# Mutating a nanobody against an amidase domain protein

The target is an N-acetylmuramoyl-L-alanine amidase domain-containing protein from Lactobacillaceae.

Target sequence: MEYRYGKPEGVVVHETANYNDSISGEINYAMNHYNSAFVHSYVDDSRIINVANTDLKCWGSGGGGNARFVQFEQVEVHSADSFASEVNNAAYYTAYLLNKYGLGVQTEQNGSGTIWSHHNVSQNLVDTDHTDPDGYWTTNANSFFGTGYNMATFTELVEYYYVQF

Starting nanobody, numbered sequentially along its chain: QVQLVESGGGSVQAGGSLRLSCAASGSLSNFSFLGWYRQAPGKQRELVAAILGEINTFYADFVKGRFTISRDNAKNTVYLQMNSLKPEDTAVYYCKALSKFDFELLEVDKYWGQGTQVTVSS

Folding the sequences together gives this model.
Amino acid sequence: MEYRYGKPEGVVVHETANYNDSISGEINYAMNHYNSAFVHSYVDDSRIINVANTDLKCWGSGGGGNARFVQFEQVEVHSADSFASEVNNAAYYTAYLLNKYGLGVQTEQNGSGTIWSHHNVSQNLVDTDHTDPDGYWTTNANSFFGTGYNMATFTELVEYYYVQF
Amino acid sequence: QVQLVESGGGSVQAGGSLRLSCAASGSLSNFSFLGWYRQAPGKQRELVAAILGEINTFYADFVKGRFTISRDNAKNTVYLQMNSLKPEDTAVYYCKALSKFDFELLEVDKYWGQGTQVTVSS
Repeated sequence: MEYRYGKPEGVVVHETANYNDSISGEINYAMNHYNSAFVHSYVDDSRIINVANTDLKCWGSGGGGNARFVQFEQVEVHSADSFASEVNNAAYYTAYLLNKYGLGVQTEQNGSGTIWSHHNVSQNLVDTDHTDPDGYWTTNANSFFGTGYNMATFTELVEYYYVQF
Repeated sequence: QVQLVESGGGSVQAGGSLRLSCAASGSLSNFSFLGWYRQAPGKQRELVAAILGEINTFYADFVKGRFTISRDNAKNTVYLQMNSLKPEDTAVYYCKALSKFDFELLEVDKYWGQGTQVTVSS
């Protein structure tokens, strides 16, 4: 199934909200339930695994988001090491996707941009109340490092990698 | 094959300072993640500090304000400056690097050094 203009317009960053599952477990579940919901890719601290062709839309964030964006899930990890590694991999993958489709680097603002959280999609494109990955990033960055982490900080890292492609 | 070699460890009294170095056999620009870890006897290896893509730095709460991670791309070396050392900082310190994601193999490569001992006496 094609995107609304034949190619993606940006990337949506999710997290799985499943504390006790691995990347393999999340992928196995998605492969058995793809008619209900799925994203293109899964990210953890060591791997980025594509489970669907990013040239075609997925069912990750409702019709408005699905028609526009490549989407991936961050699997919930449980240590300082794995969290730092996962955030790094997610930013690198986002930069890769933006380069692949000839898109720029722009955090969502007022319904426009190339990097969206699932929270941004819920607020601006569909009538839902998802907030990921905001809480996952904030809680873990604070717990492990005594600091914040958000879409603006994430976008700085994405931009760092993007200019290297 | 990438090699990481730590140096600069040793014995120091509490309150002292040490600077650890991690020399890479190739360019640091080939890595997306560089970090320092430590392992005390009978404990799991734990992250001390990380630098992601030269711009995002993370420090474990137990070392925040006392340790600083940095990199020197010209020397292909990562540093950990350790100040106000405590006996609890006694451990083997390791450096770690992650390659940039390999889109053919669908994974990142992880590289570890052999470690350098830091001993902080009361």

All structures and binding changes described here are computational predictions, not experimental observations.

## 1. Binder positions 54 and 56

What happens if we mutate glutamate 54 to aspartate and asparagine 56 to leucine in the binder's CDR2 loop? Predicted affinity increases.

Position 56 trades a hydrogen bond to target Tyr149 and contact with Leu157 for packing against Tyr149 and Thr153, a patch that may prefer a nonpolar partner. The shorter Asp54 still touches target Tyr160 but loses its hydrogen bond. Neither mutation can be credited alone, and both enter the reference, the best design so far.

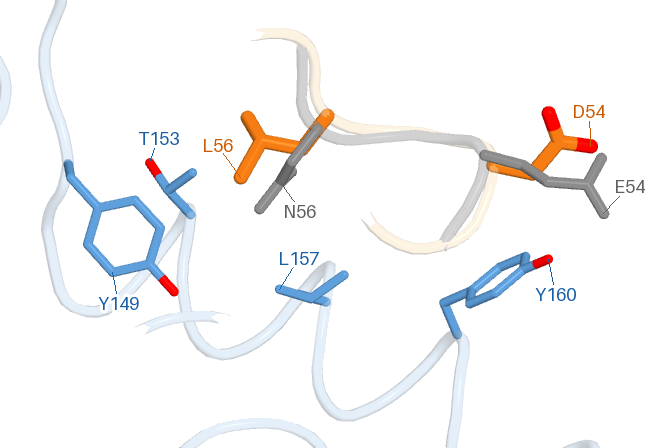
Asparagine 56 to leucine and glutamate 54 to aspartate, with old side chains gray, new ones orange, and target Tyr149, Thr153, Leu157 and Tyr160 blue. These views use one predicted model apiece and draw its polar contacts as dashes; the text follows the consensus of the predictions, so the two can differ.

## 2. Binder positions 32 and 108

How about serine 32 to threonine in CDR1, with valine 108 to threonine in CDR3? The pair is predicted to stabilize the complex, and this variant becomes the reference.

Thr32 keeps the hydrogen bonds to target Asn88 and Tyr161 and adds packing against Tyr92, plausibly through its extra methyl group. Thr108 only grazes target Ser46, and binder Lys100 loses its hydrogen bond to target Gln164. Either mutation could be responsible for the gain.

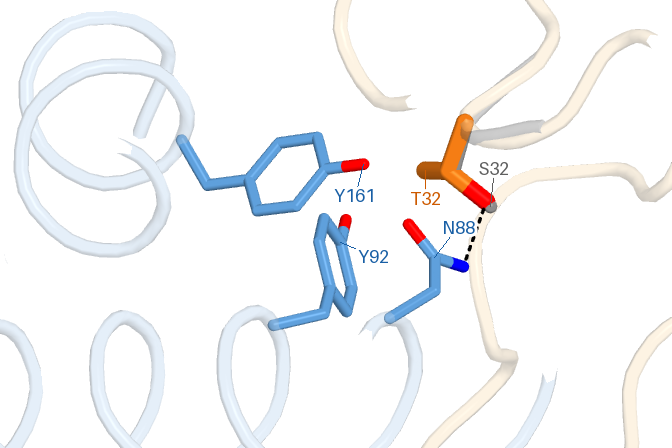
Serine 32 to threonine, beside target Asn88, Tyr92 and Tyr161.

## 3. Binder positions 33 and 54

What would you expect from phenylalanine 33 to threonine in CDR1, plus aspartate 54 to tryptophan? The predicted effect is negative.

Phe33 lies against target Ala84, Ser85 and Asn88, whereas Thr33 offers just a hydrogen bond to Asn88. Trp54 meets target Tyr160, as aspartate does. Uncovering the helix may cost more than the new bond returns, though tryptophan could share the blame. The reference stands.

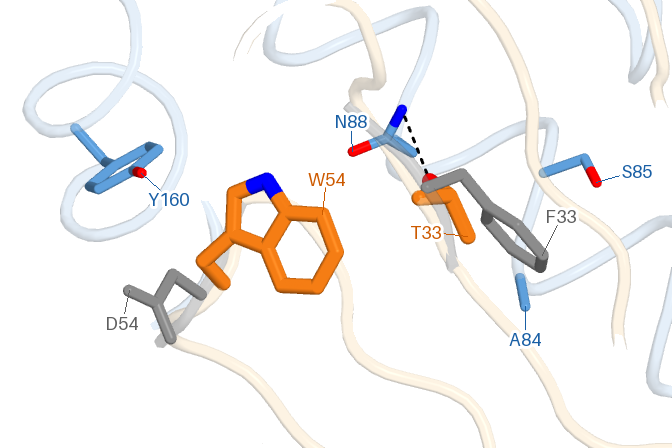
Phenylalanine 33 to threonine and aspartate 54 to tryptophan, with target Ala84, Ser85, Asn88 and Tyr160.

## 4. Binder positions 52 and 54

What if CDR2 takes leucine 52 to threonine and aspartate 54 to tyrosine? This variant is predicted to be strongly deleterious and is dropped.

In the reference, Leu52 rests against target Asn88 and Leu157, and Asp54 against target Tyr160. The variant cannot be placed reliably on the target, so lost hydrophobic packing at 52 and crowding at 54 are only conjectures.

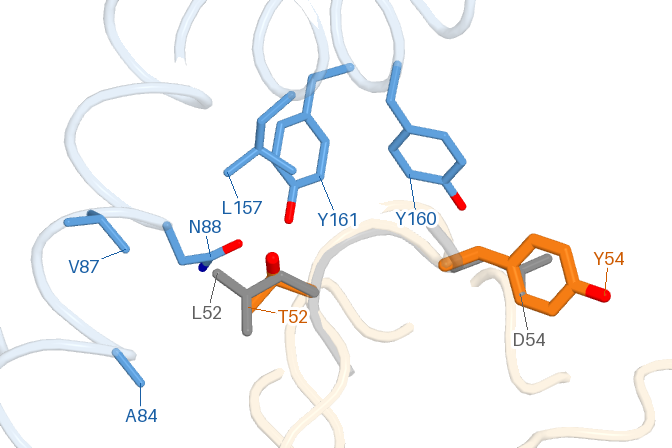
Leucine 52 to threonine and aspartate 54 to tyrosine, near target Asn88, Leu157 and Tyr160.

## 5. Binder positions 100 and 101

In CDR3, how do lysine 100 to tyrosine and phenylalanine 101 to valine fare? Together they are predicted to diminish binding, so neither is kept.

Tyr100 retains contact with target Tyr92, reaches Ile48 and hydrogen-bonds to Asn89. But Val101 has no lasting contact, where phenylalanine covers target Arg47, Ile48 and Tyr92, and binder Phe103 loses target Ile48 and Tyr93. The lost aromatic packing may outweigh the gains.

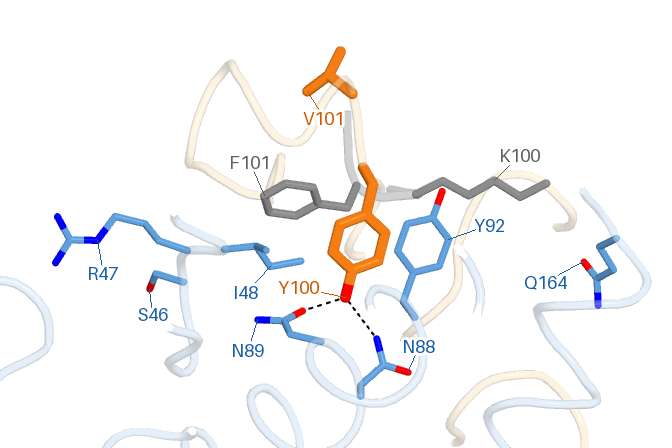
Lysine 100 to tyrosine and phenylalanine 101 to valine, with target Arg47, Ile48, Asn89 and Tyr92.

## 6. Binder positions 100 and 110

And lysine 100 to isoleucine with lysine 110 to tyrosine, both in CDR3? Predicted affinity decreases, leaving the reference unchanged.

Ile100 still touches target Tyr92. Position 110 exchanges a faint contact with target Ser46 for a hydrogen bond to the backbone of Asp45, while binder Thr108 gains hydrogen bonds to target Ser46. These contacts do not explain the decline.

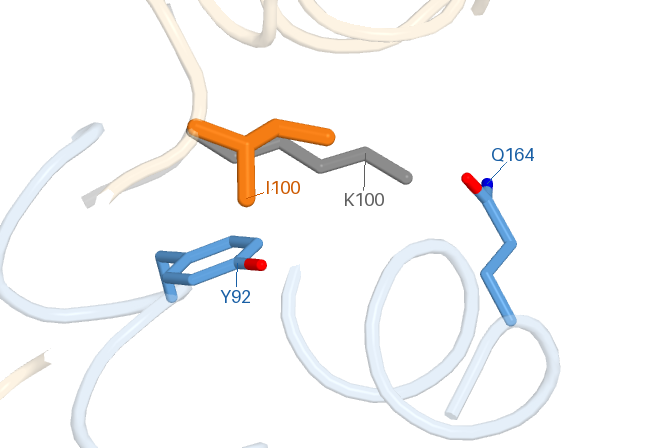
Lysine 100 to isoleucine, beside target Tyr92 and Gln164.

## 7. Binder position 100

What does lysine 100 to serine do by itself? It is predicted to destabilize the complex.

Serine preserves the contact with target Tyr92 and even adds a hydrogen bond to it. Because this mutation comes alone, we can infer that lysine supplies something the contacts miss, perhaps through its length or positive charge. Lysine stays.

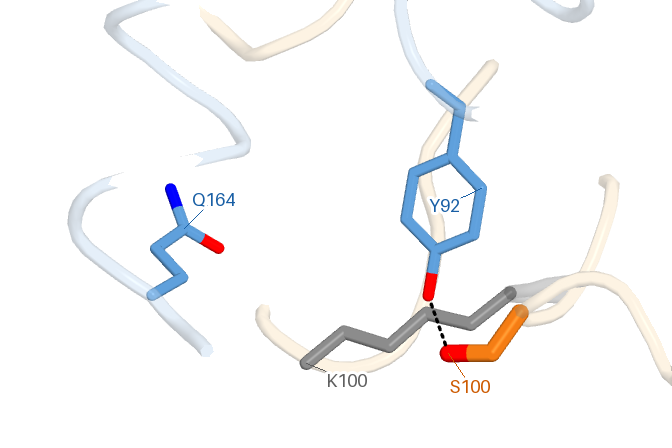
Lysine 100 to serine, beside target Tyr92 and Gln164.

## 8. Binder positions 54 and 106

Where does aspartate 54 to glutamate lead, paired with leucine 106 to arginine in CDR3? The variant is predicted to be roughly neutral and is not adopted.

Glu54 regains its hydrogen bond to target Tyr160 as the backbone of binder Gly53 loses its own, possibly an even trade. Like leucine, Arg106 merely brushes target Ile48, and it also skims Asn50.

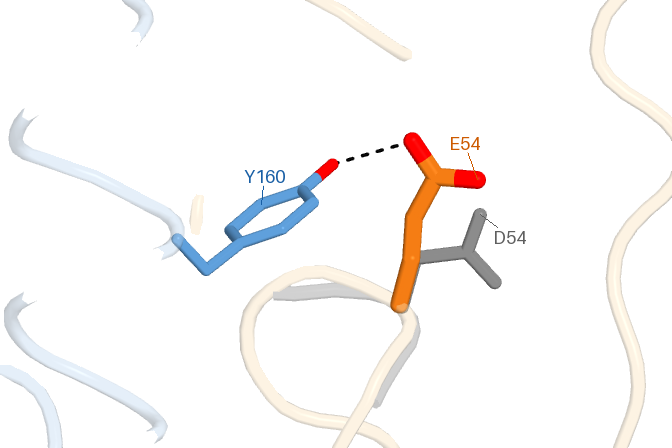
Aspartate 54 to glutamate, next to target Tyr160.

## 9. Binder positions 53 and 54

What follows from glycine 53 to aspartate and aspartate 54 to serine in CDR2? Predicted affinity decreases sharply, and the reference holds.

The backbone of Gly53 hydrogen-bonds to target Tyr160 and Tyr161, with binder Asp54 packed alongside. The variant yields no dependable bound structure. Glycine permits close approach and unusual backbone angles, so a side chain here may disrupt the loop, although serine's part is unresolved.

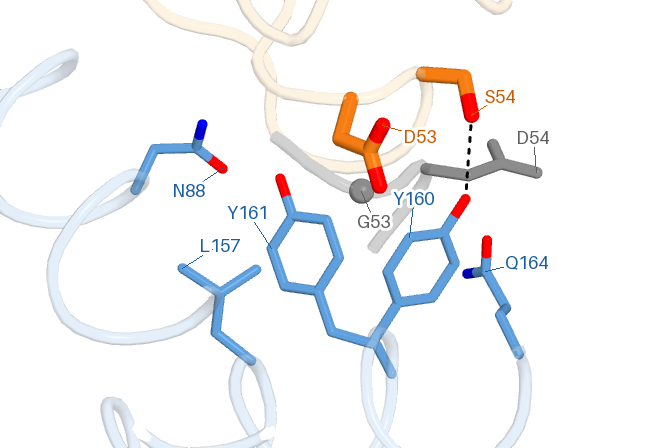
Glycine 53 to aspartate and aspartate 54 to serine, near target Leu157, Tyr160 and Tyr161.

## 10. Binder positions 96 and 101

How does the complex respond to lysine 96 to leucine and phenylalanine 101 to leucine in CDR3? The predicted effect is strongly negative, and both are discarded.

Leu96 cannot replace lysine's salt bridge to target Asp81, which may leave that charge poorly compensated. Leu101 keeps target Ile48 and Tyr92 but gives up Arg47, and binder Phe103 slips off target Ile48. Both mutations may contribute.

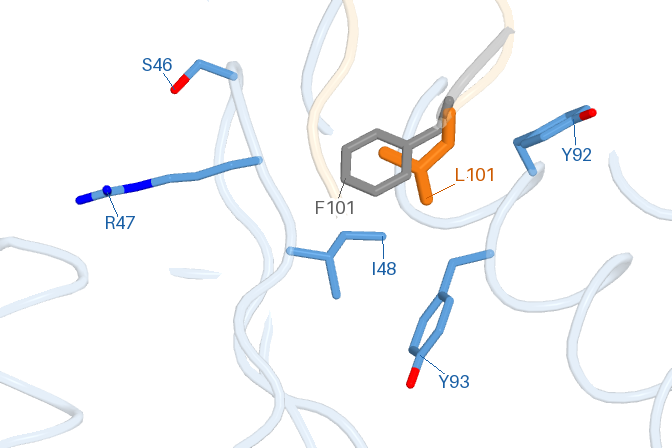
Phenylalanine 101 to leucine, with target Arg47, Ile48 and Tyr92.

## 11. Binder position 53

What about glycine 53 to valine alone? It is predicted to destabilize the complex severely, so glycine remains.

With valine there is no trustworthy placement to compare with glycine's backbone bonds to target Tyr160 and Tyr161. Charged and nonpolar replacements have now both accompanied large losses, suggesting a need for glycine's small size or flexibility.

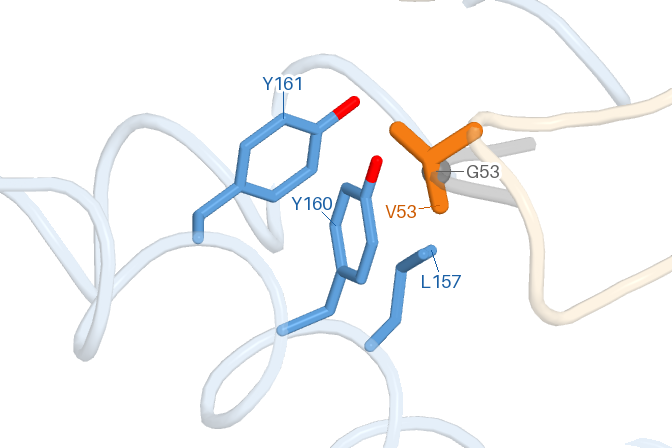
Glycine 53 to valine, near target Leu157, Tyr160 and Tyr161.

## 12. Binder position 98

Which way does leucine 98 to threonine in CDR3 move things? It is predicted to boost binding and joins the reference.

Leu98 hardly reaches target Ser85, and Thr98 has no persistent target contact. Elsewhere, binder Thr32 gains a backbone hydrogen bond to target Asn88, while binder Phe33 stops touching that residue. The benefit may be indirect, with a smaller side chain letting CDR1 settle differently.

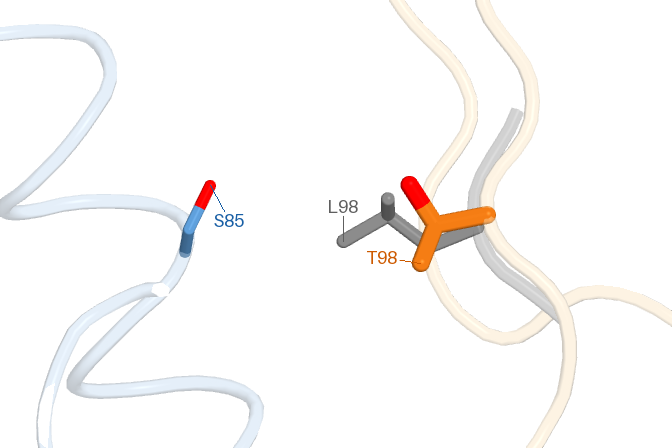
Leucine 98 to threonine, near target Ser85.

## 13. Binder positions 56 and 100

What comes of leucine 56 to isoleucine together with lysine 100 to valine? They are predicted to diminish binding greatly and are set aside.

Ile56 keeps target Thr153 but shifts from Tyr149 to Leu157, while Val100 stays against target Tyr92. Branching nearer the backbone may fit position 56 poorly, but replacing Lys100 is already associated with losses, so we cannot apportion the cost.

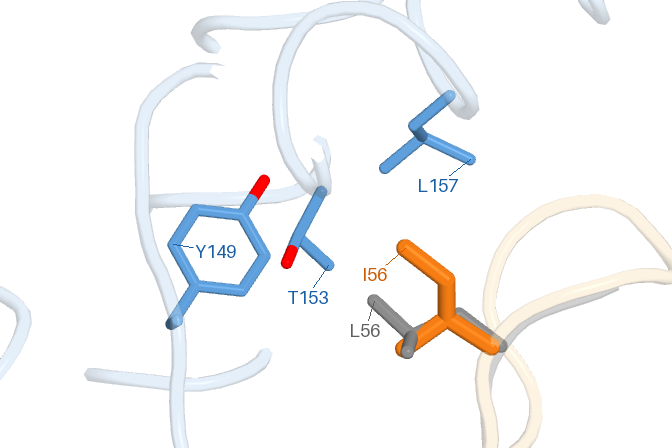
Leucine 56 to isoleucine, with target Tyr149, Thr153 and Leu157.

## 14. Binder positions 55 and 58

How would you judge isoleucine 55 to valine and phenylalanine 58 to histidine in CDR2? The combination is predicted to be highly deleterious, and the reference is retained.

Phe58 nestles among target Ala84, Val87, Phe145, Thr147 and Tyr149, whereas the smaller, more polar histidine holds only Phe145. Val55 loses target Leu157, although binder Leu56 picks it up. Thinner hydrophobic packing is a likely cause.

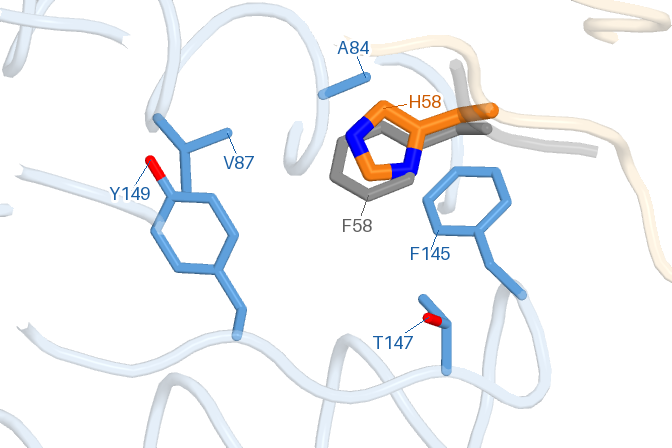
Phenylalanine 58 to histidine, among target Ala84, Val87, Phe145, Thr147 and Tyr149.

## 15. Binder positions 101 and 110

What do phenylalanine 101 to methionine and lysine 110 to tyrosine bring? Predicted affinity is about unchanged, and neither is carried forward.

Flexible, nonpolar methionine covers target Ile48 and Tyr92 as the ring does. Tyr110 loses lysine's glancing contact with target Ser46. Among other shifts, binder Lys100 regains its hydrogen bond to target Gln164, and binder Lys96 loses its salt bridge, so that bridge does not appear indispensable.

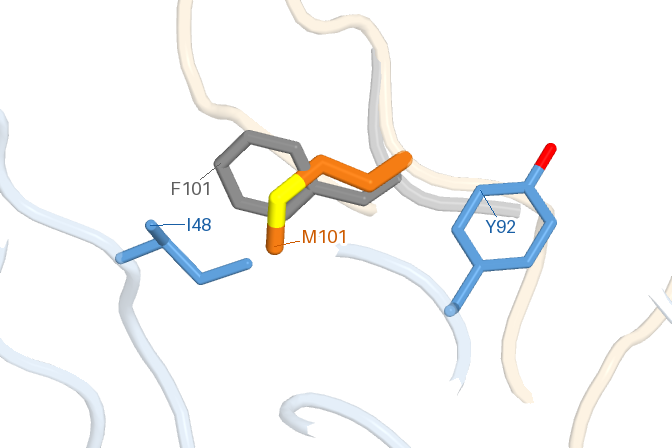
Phenylalanine 101 to methionine, beside target Ile48 and Tyr92.

## 16. Binder positions 55 and 101

And if phenylalanine 101 to methionine comes with isoleucine 55 to phenylalanine? The predicted effect is negative, so the reference stays.

Phe55 touches target Glu156, Leu157 and Tyr160, just as isoleucine does, and Met101 keeps target Ile48 and Tyr92. However, binder Thr32 and Gly53 lose backbone hydrogen bonds to target Asn88 and Tyr160, respectively, and binder Phe103 leaves target Ile48. Since methionine appears tolerated in variant 15, the bulkier ring at 55 is the likelier cause, though it is not tested alone.

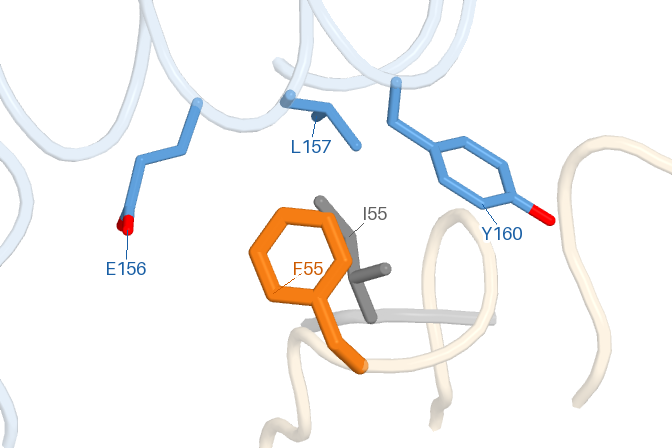
Isoleucine 55 to phenylalanine, with target Glu156, Leu157 and Tyr160.

## What does this target want from a binder?

The best design is variant 12, with predicted binding far better than at the start. It carries serine 32 to threonine, glutamate 54 to aspartate, asparagine 56 to leucine, leucine 98 to threonine and valine 108 to threonine.

Final sequence: QVQLVESGGGSVQAGGSLRLSCAASGSLSNFTFLGWYRQAPGKQRELVAAILGDILTFYADFVKGRFTISRDNAKNTVYLQMNSLKPEDTAVYYCKATSKFDFELLETDKYWGQGTQVTVSS

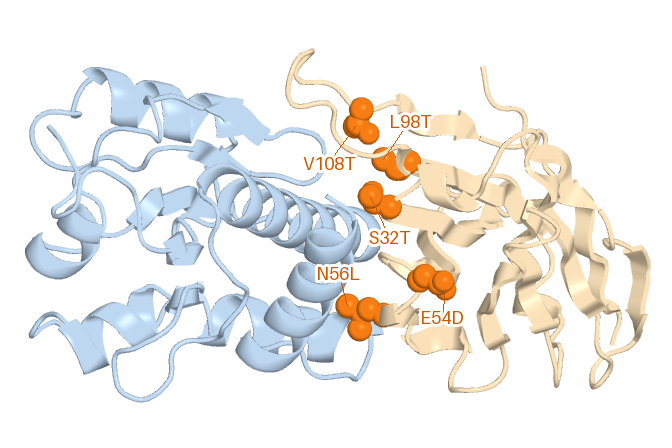
The whole final complex, with the target pale blue, the binder pale orange and side chains that differ from the start as orange spheres.

The predictions favor a closely fitted, largely hydrophobic CDR2. Binder Leu52 and Ile55 cover target Leu157, binder Leu56 meets target Tyr149 and Thr153, and binder Phe58 fills the patch around target Val87 and Phe145. Most of this evidence comes from paired mutations. Glycine at 53 has direct support, while either acidic residue seems acceptable at 54.

In CDR1, they favor threonine at 32, hydrogen-bonded to target Asn88 and Tyr161, and an aromatic ring at 33 over target Ala84 and Ser85. Binder Lys96 and the framework residues Tyr37 and Leu47 surround target Asp81, supplying a countercharge, a hydrogen bond and packing.

In CDR3, they favor threonine over leucine at 98, lysine at 100, and large nonpolar side chains against target Ile48 and Tyr92: phenylalanine or perhaps methionine at 101, alongside binder Phe103.

They argue against adding a side chain at 53 or replacing Lys100 and, less directly, against making the packing residues smaller and more polar or enlarging position 55. An extra hydrogen bond is not enough reason to expect tighter binding.